# A nanobody against a SWIM zinc finger protein

## The starting interface

The starting design is a nanobody that rests all three CDR loops and part of its framework against the target, a zinc finger SWIM domain-containing protein from Candidatus Nitrososphaera gargensis. All structures and binding effects described here come from computation, not from experiment.

Target sequence: MRNKRKISSQDLLGMLKRIDRAYGIVELNEKEPVILETDQKEKLYKVRSMKDKDRFYNVDTDIKTCTCPDFNFRFLKCKHIIAAEFASGAAT

Starting nanobody: QVQLVESGGGSVQAGGSLRLSCAASGSTSNIHVTGWYRQAPGKQRELVAAINSRGGANYADFVKGRFTISRDNAKNTVYLQMNSLKPEDTAVYYCKANVLYYTPGNYLAPYWGQGTQVTVSS

Co-folded model of the target and the binder:
């Protein structure tokens, strides 16, 4: 959910890169647990940092937030939010 | 450990304005994001707007510039200024805060207010 505005080619490239990286996280999650559902009712997840294997970020897929630096700086969807959304939709 | 109290709801005619307040008390230093939600009778609860600790804000598409979320850190209060109100904005409005705790482990805990009724008559 976001305000409509003109999307520059640089904005689109950034979005596509984040989507691509999110697919990488989901793919890794098939091999090791890097996306953890922590509260099904409140739609909360932990998603592991790709830079620091000992760090997990907290993701709320309801309000669309993440505790990672990218989200906290931009206040726009990061790869961790996208990955958690994919994992929640892929789970049956 | 965090309590949220909404206020500012009431009845107005279409086109009118209301300002909702969400006052937070308790251990408020680690609130990550605060959001406003609404729920009309028979409908699912929906996000209206969210604000982070540095004032970054996001809005639902249906807001279309009519609402503004803001914060006063000195008062631990988040506001929702609602302008150009329509009958379809009639709902109970809820405040939610996600608080980041570091012990035990790193996790978010959601806290909800009790809600405040907004009624917009045509």
């Amino acid at each position: 959910m976001r305000n409509k505005r003109k999307i520059s080619s640089q904005d689109l490239l950034g979005m596509l890169k984040r989507i691509d990286r999110a697919y990488g996280i989901v793919e890794l999650n098939e091999k090791e647990p890097v996306i953890l559902e922590t509260d099904q009712k409140e739609k909360l997840y932990k998603v592991r940092s790709m830079k620091d294997k000992d760090r997990f970020y907290n993701v709320d897929t309801d309000i669309k937030t993440c505790t990672c630096p990218d989200f906290n700086f931009r206040f726009l969807k990061c790869k961790h939010i996208i990955a958690a959304e994919f994992a929640s939709g892929a789970a049956t | 450990q965090v309590q949220l109290v909404e206020s500012g709801g009431g009845s107005v005619q279409a086109g009118g304005s209301l300002r909702l307040s969400c006052a937070a008390s308790g251990s408020t230093s680690n609130i990550h994001v605060t959001g406003w939600y609404r729920q009309a009778p028979g409908k699912q609860r929906e996000l209206v707007a969210a604000i982070n600790s540095r004032g970054g804000a996001n809005y639902a598409d249906f807001v279309k510039g009519r609402f503004t979320i803001s914060r006063d850190n000195a008062k631990n209060t988040v506001y929702l200024q609602m302008n150009s109100l329509k009958p379809e904005d009639t709902a109970v409005y809820y405040c939610k805060a996600n608080v980041l705790y570091y012990t035990p482990g790193n996790y978010l805990a959601p806290y909800w207010g009790q809600g405040t009724q907004v009624t917009v008559s045509s």

Residues are numbered sequentially along each chain, not by an antibody scheme. At the centre, the binder's K96 forms salt bridges with target D60 and D62, while binder N98 hydrogen-bonds to D60 and binder Y37 to D62. Binder L47 and A50 lie against target I63. CDR1 meets the target's T65, C66, T67 and N72, and CDR2 reaches target F75. The rest of CDR3 runs past the target's E42, K46, N58 and T67.

Each round mutates the parent, meaning the best design so far, and is judged against it. Mutations always refer to the binder.

## The centre and the aromatic edge

In round 1, the predicted binding call for N98D is a large loss. The parent's N98, in CDR3, hydrogen-bonds to target D60, whereas the mutant has no reliable pose. Aspartate is close to asparagine in shape but lacks its donor group, and probably repels the target's carboxylate.

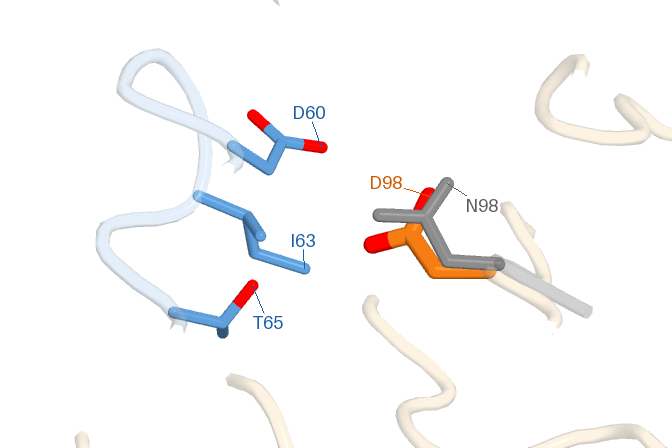
N98D laid onto the parent's pose near target D60, I63 and T65, with the old side chain gray, the new one orange and target residues blue. The close-ups each come from a single predicted structure, whose polar contacts are dashed; the discussion ignores those that don't recur across predictions.

Round 2 gives mutant G35L; its modelled binding is greatly diminished. G35, in CDR1, only grazes target I63, and with leucine there the nanobody cannot be placed with confidence. What looks like a gap to fill may be too tight for a large side chain.

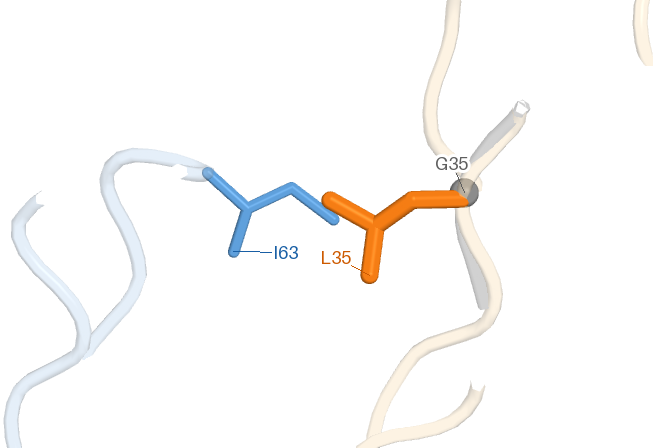
G35L laid onto the parent's pose beside target I63.

Once N52L is in the sequence, in round 3, affinity is expected to be higher. The asparagine at this CDR2 position packs against target F75, and leucine reaches both F75 and F71. A nonpolar side chain plausibly suits these rings better than an amide does.

The neighbours adjust too. Binder R54 settles against F75 and binder W112 against target E42, while binder A50 leaves target I63 and binder N58 loses its hold on F75. The N52L design becomes the parent.

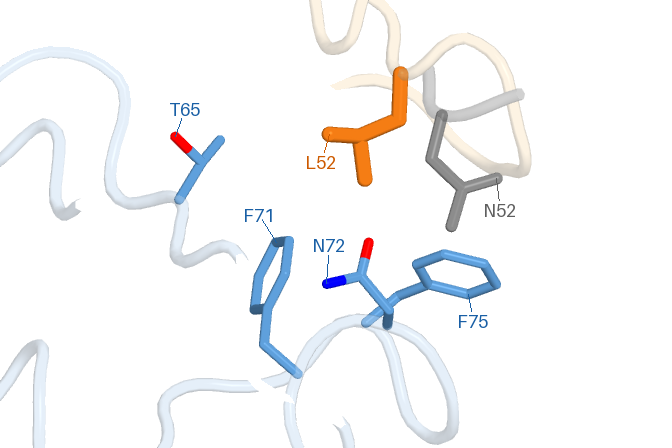
N52L with target T65, F71, N72 and F75.

From what the model says, G55Y+L100F in round 4 likely diminishes binding severely. In the parent, G55 of CDR2 just brushes target F75, and L100 of CDR3 lies on target T67. No trustworthy pose emerges for the mutant. Either new ring could crowd the interface, and their effects cannot be separated.

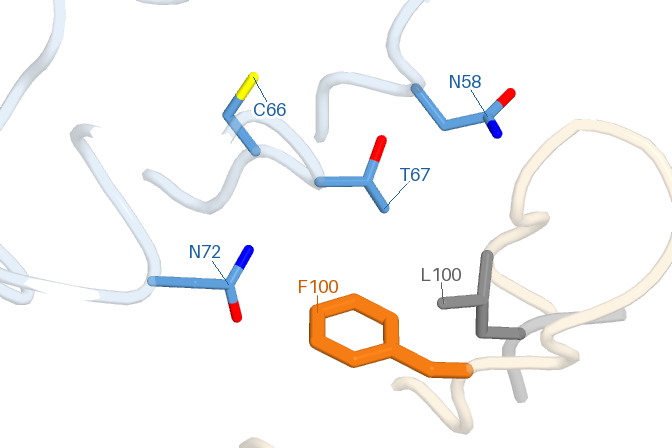
L100F with target N58, C66, T67 and N72.

## CDR3 along the target's strands

For N98D+N106G, in round 5, the computed call is a large loss. The parent bonds to target D60 through N98 and now to target N58 through the backbone of N106, but the mutant finds no dependable position. N98D was already damaging alone in the starting design, so little can be learned about glycine at 106.

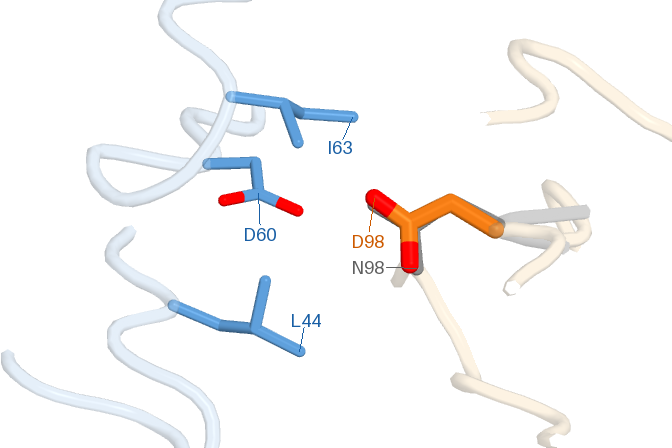
N98D with target L44, D60 and I63.

Round 6 yields mutant L108G, with predicted binding sharply diminished. L108 rests on target N58 and T67, and without its side chain the pose becomes uncertain. Glycine removes packing surface and loosens the backbone, either of which could unsettle CDR3.

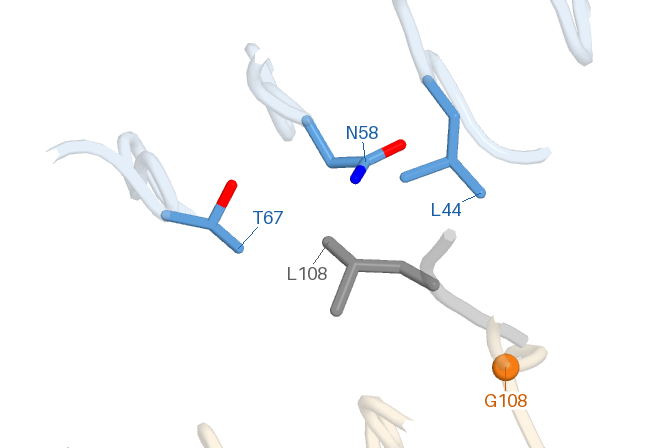
L108G laid onto the parent's pose near target L44, N58 and T67.

With V33I+N98D in the sequence, in round 7, modelled affinity is far lower. V33 of CDR1 sits against target I63 and T65, close to the bond between binder N98 and target D60. The mutant has no convincing pose. Since N98D could account for this unaided, the slightly larger isoleucine remains an open question.

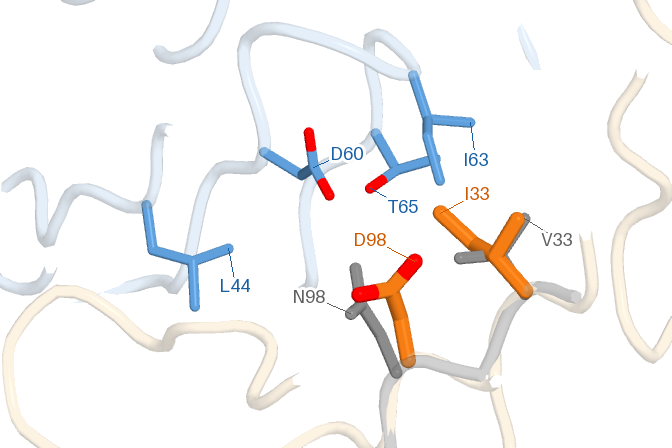
V33I+N98D laid onto the parent's pose near target L44, D60, I63 and T65.

The model suggests that N106Y+L108H, in round 8, weakens binding greatly. The parent holds target N58 with the backbone of N106 and covers N58 and T67 with L108, while the mutant cannot be docked reliably. A polar histidine may be a poor substitute for leucine, or tyrosine may disturb the loop.

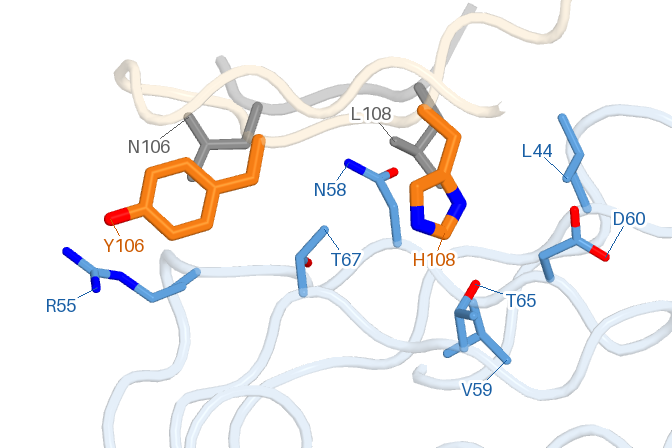
N106Y+L108H with target L44, N58, D60, T65 and T67.

In round 9, the predicted call for N106H+Y107L is a loss. Histidine 106 no longer makes the backbone hydrogen bond to target N58 and only skims K46 and N58. Position 107 touches those same target residues lightly, whether as tyrosine or leucine. The missing bond may explain the decline, although either mutation could have moved the backbone.

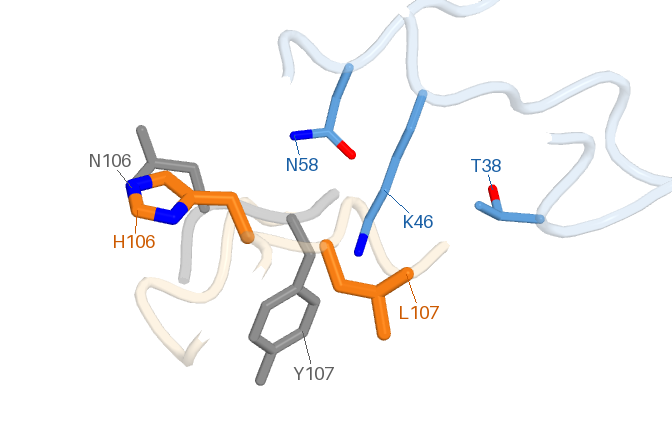
N106H+Y107L with target T38, K46 and N58.

Round 10 gives mutant N98Y; computed binding is greatly diminished. The parent's hydrogen bond to target D60 gives way to an unresolved pose. Tyrosine can donate a hydrogen bond, but from much farther out. Together with N98D, this suggests that the site needs a donor that is also compact.

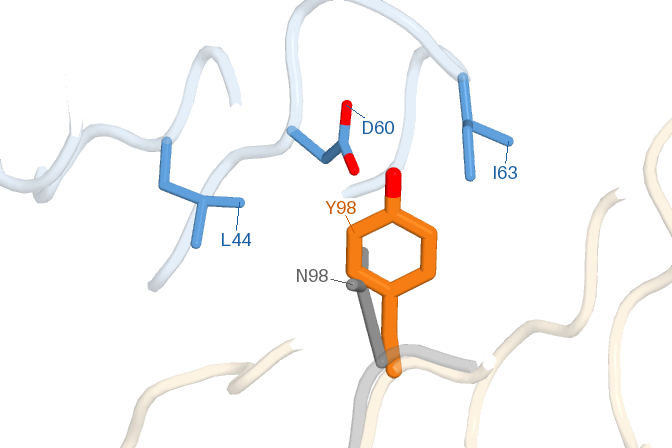
N98Y laid onto the parent's pose near target L44, D60 and I63.

Once L108I is introduced, in round 11, affinity is expected to be about unchanged. Isoleucine keeps the contact with target N58 and trades T67 for L44. A nonpolar side chain of the same size seems to serve equally well, and the parent keeps its leucine.

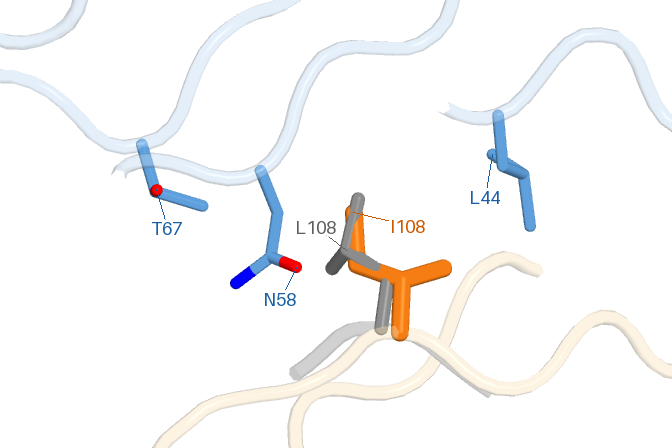
L108I with target L44, N58 and T67.

According to the model, L108Y in round 12 likely diminishes binding. Tyrosine retains leucine's contacts with target N58 and T67 and adds L44, and the backbone of binder G105 gains a hydrogen bond to target K46. Across the interface, however, binder R54 comes off target F75. These contacts do not clearly explain the loss, but they show that touching more of the target locally need not improve a design.

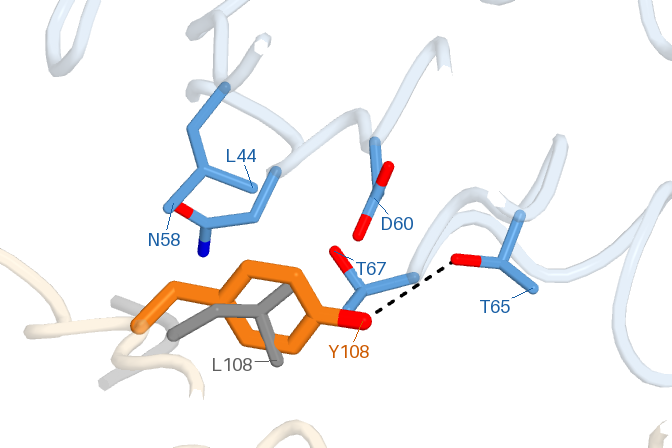
L108Y with target L44, N58, D60, T65 and T67.

## Around the target's F71 and N72

The modelled call for H32I+N106P, in round 13, is a large loss. In the parent, H32 of CDR1 hydrogen-bonds to target N72 and the backbone of N106 bonds to target N58. The mutant lacks a credible pose. Isoleucine has no polar group to offer N72, while proline constrains the backbone and removes its amide hydrogen, so either could be responsible.

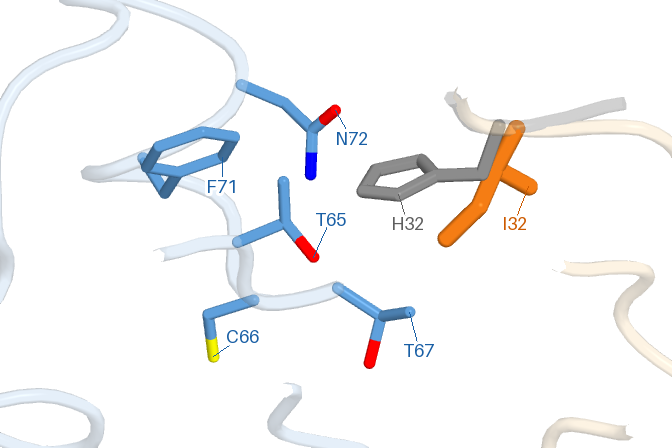
H32I with target T65, C66, T67, F71 and N72.

Round 14 produces mutant H32V+L52K, and predicted binding is severely diminished. The parent's H32 bonds to target N72 and its L52 lies on target F71 and F75, but the mutant's placement is uncertain. Valine cannot make that hydrogen bond, and lysine brings a charge to a nonpolar patch. Both are plausible causes.

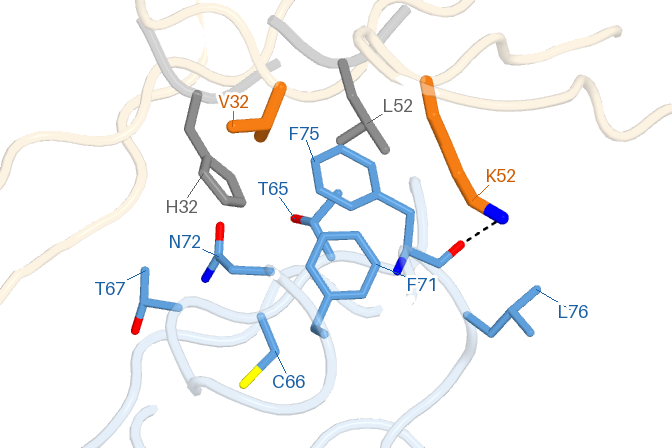
H32V+L52K with target T65, F71, N72 and F75.

With L52R in place, in round 15, expected affinity is far lower. Leucine's packing on target F71 and F75 gives way to no reliable pose. Arginine can stack on aromatic rings, but here it may be too long or too costly to bury, and the target's R74 is nearby. This single mutation supports the suspicion raised by lysine.

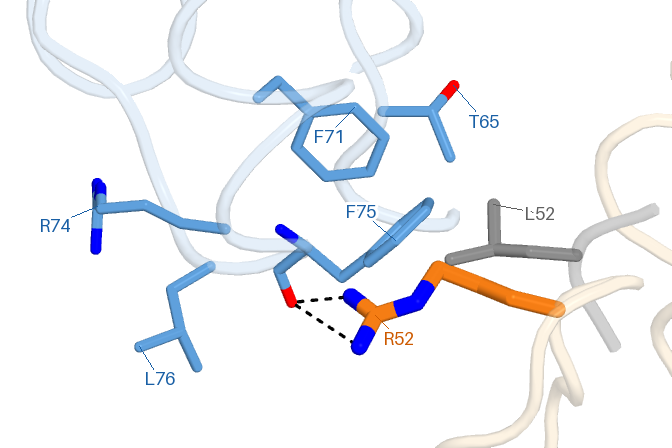
L52R with target T65, F71, R74, F75 and L76.

## The CDR3 and CDR2 flanks

From what the model says, L108P in round 16 likely weakens binding greatly. Leucine covers target N58 and T67, whereas the proline mutant has no well-defined position. Proline is nonpolar too, but its short ring reaches less far and may bend CDR3 out of shape.

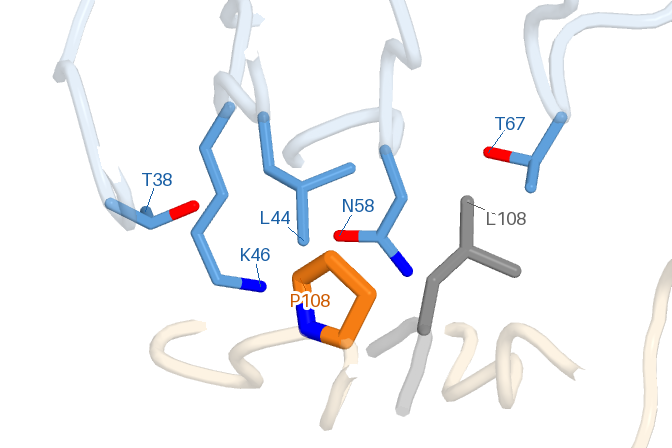
L108P with target T38, L44, K46, N58 and T67.

In round 17, the predicted call for N58R is a gain. The binder's N58, in CDR2, hydrogen-bonds to the backbone of target I63 in the parent. Arginine keeps that bond and extends to the backbone of K64 as well. Its length and several donor groups probably suit this run of carbonyl oxygens. The design carrying N52L+N58R becomes the parent.

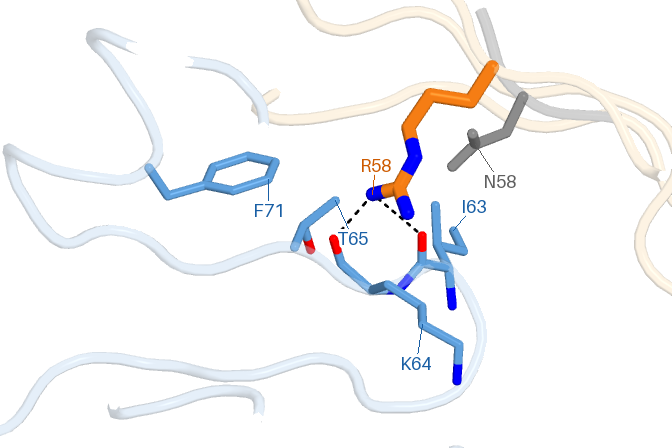
N58R with target I63, K64, T65 and F71.

Round 18 gives mutant L52G+L108Y; modelled binding is enhanced. Where L52 packs on target F71 and F75, glycine only grazes F75. At 108, the parent's leucine lies on target L44 and N58, whereas tyrosine covers N58 and T67 and hydrogen-bonds to T65.

The whole nanobody shifts. Binder H32 now meets target F71, V33 moves from target I63 to F75, and A50 returns to I63. Binder R54 leaves F75, and binder K96 gives up a salt bridge that the parent makes with target E42.

L108Y alone was unfavorable in round 12, and L52G is never tested alone, so neither can take the credit. One reading is that removing the side chain at 52 lets CDR1 take over the aromatic patch, in a pose that suits tyrosine at 108. The presence of R58 may also matter. Both mutations are kept.

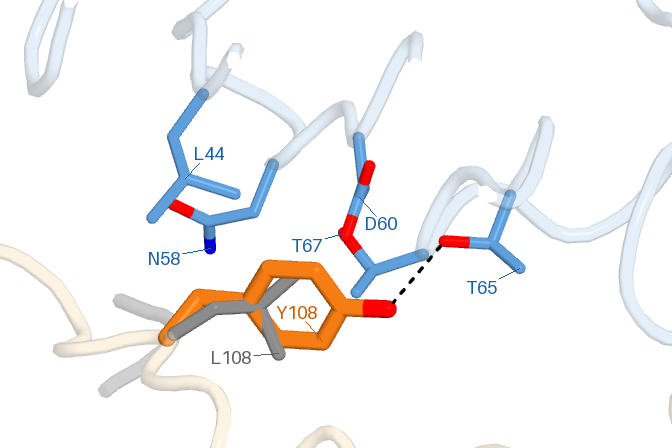
L108Y with target L44, N58, D60, T65 and T67.

## What this target wants from a binder

The best design carries N52G+N58R+L108Y relative to the start. It is predicted to bind far better than the starting nanobody, and its modelled interface is a confident one.

Final nanobody: QVQLVESGGGSVQAGGSLRLSCAASGSTSNIHVTGWYRQAPGKQRELVAAIGSRGGARYADFVKGRFTISRDNAKNTVYLQMNSLKPEDTAVYYCKANVLYYTPGNYYAPYWGQGTQVTVSS

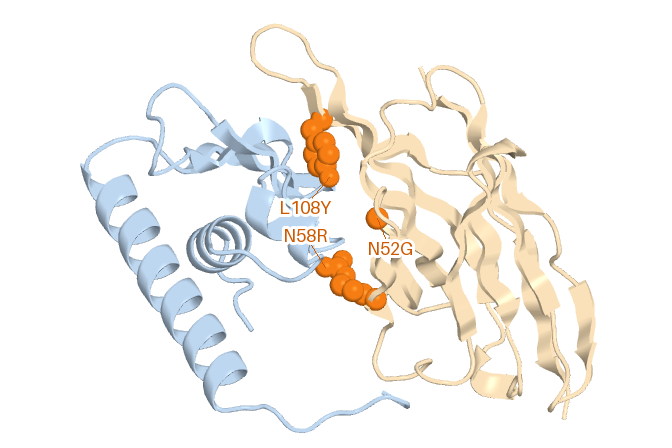
The final complex, with the target pale blue, the binder pale orange and the side chains that differ from the start as orange spheres.

The predictions favor a centre that complements the target's acidic D60 and D62, with binder K96 supplying the charge and Y37 and N98 the hydrogen bonds. Binder L47 and A50 provide nonpolar cover for target I63. Of these positions only 98 is varied, and it appears to need a compact, neutral donor.

The target's F71 and F75 seem to want nonpolar contact, either from leucine at 52 or, in the shifted pose with glycine there, from binder H32 and V33. H32 also bonds to target N72, although its importance is never isolated. Arginine is favored at binder position 58, where it reaches the backbone of target I63 and K64.

Along the target's strands, position 108 needs a substantial, largely nonpolar side chain. Leucine and isoleucine fare alike, while tyrosine is favored only in the company of G52 and R58. The neighbouring CDR3 backbone also bonds to the target, through G105 to K46 in the final design.

The predictions argue against an acid or a large ring at 98, leucine in place of G35, a long positive side chain at 52, and glycine or proline at 108.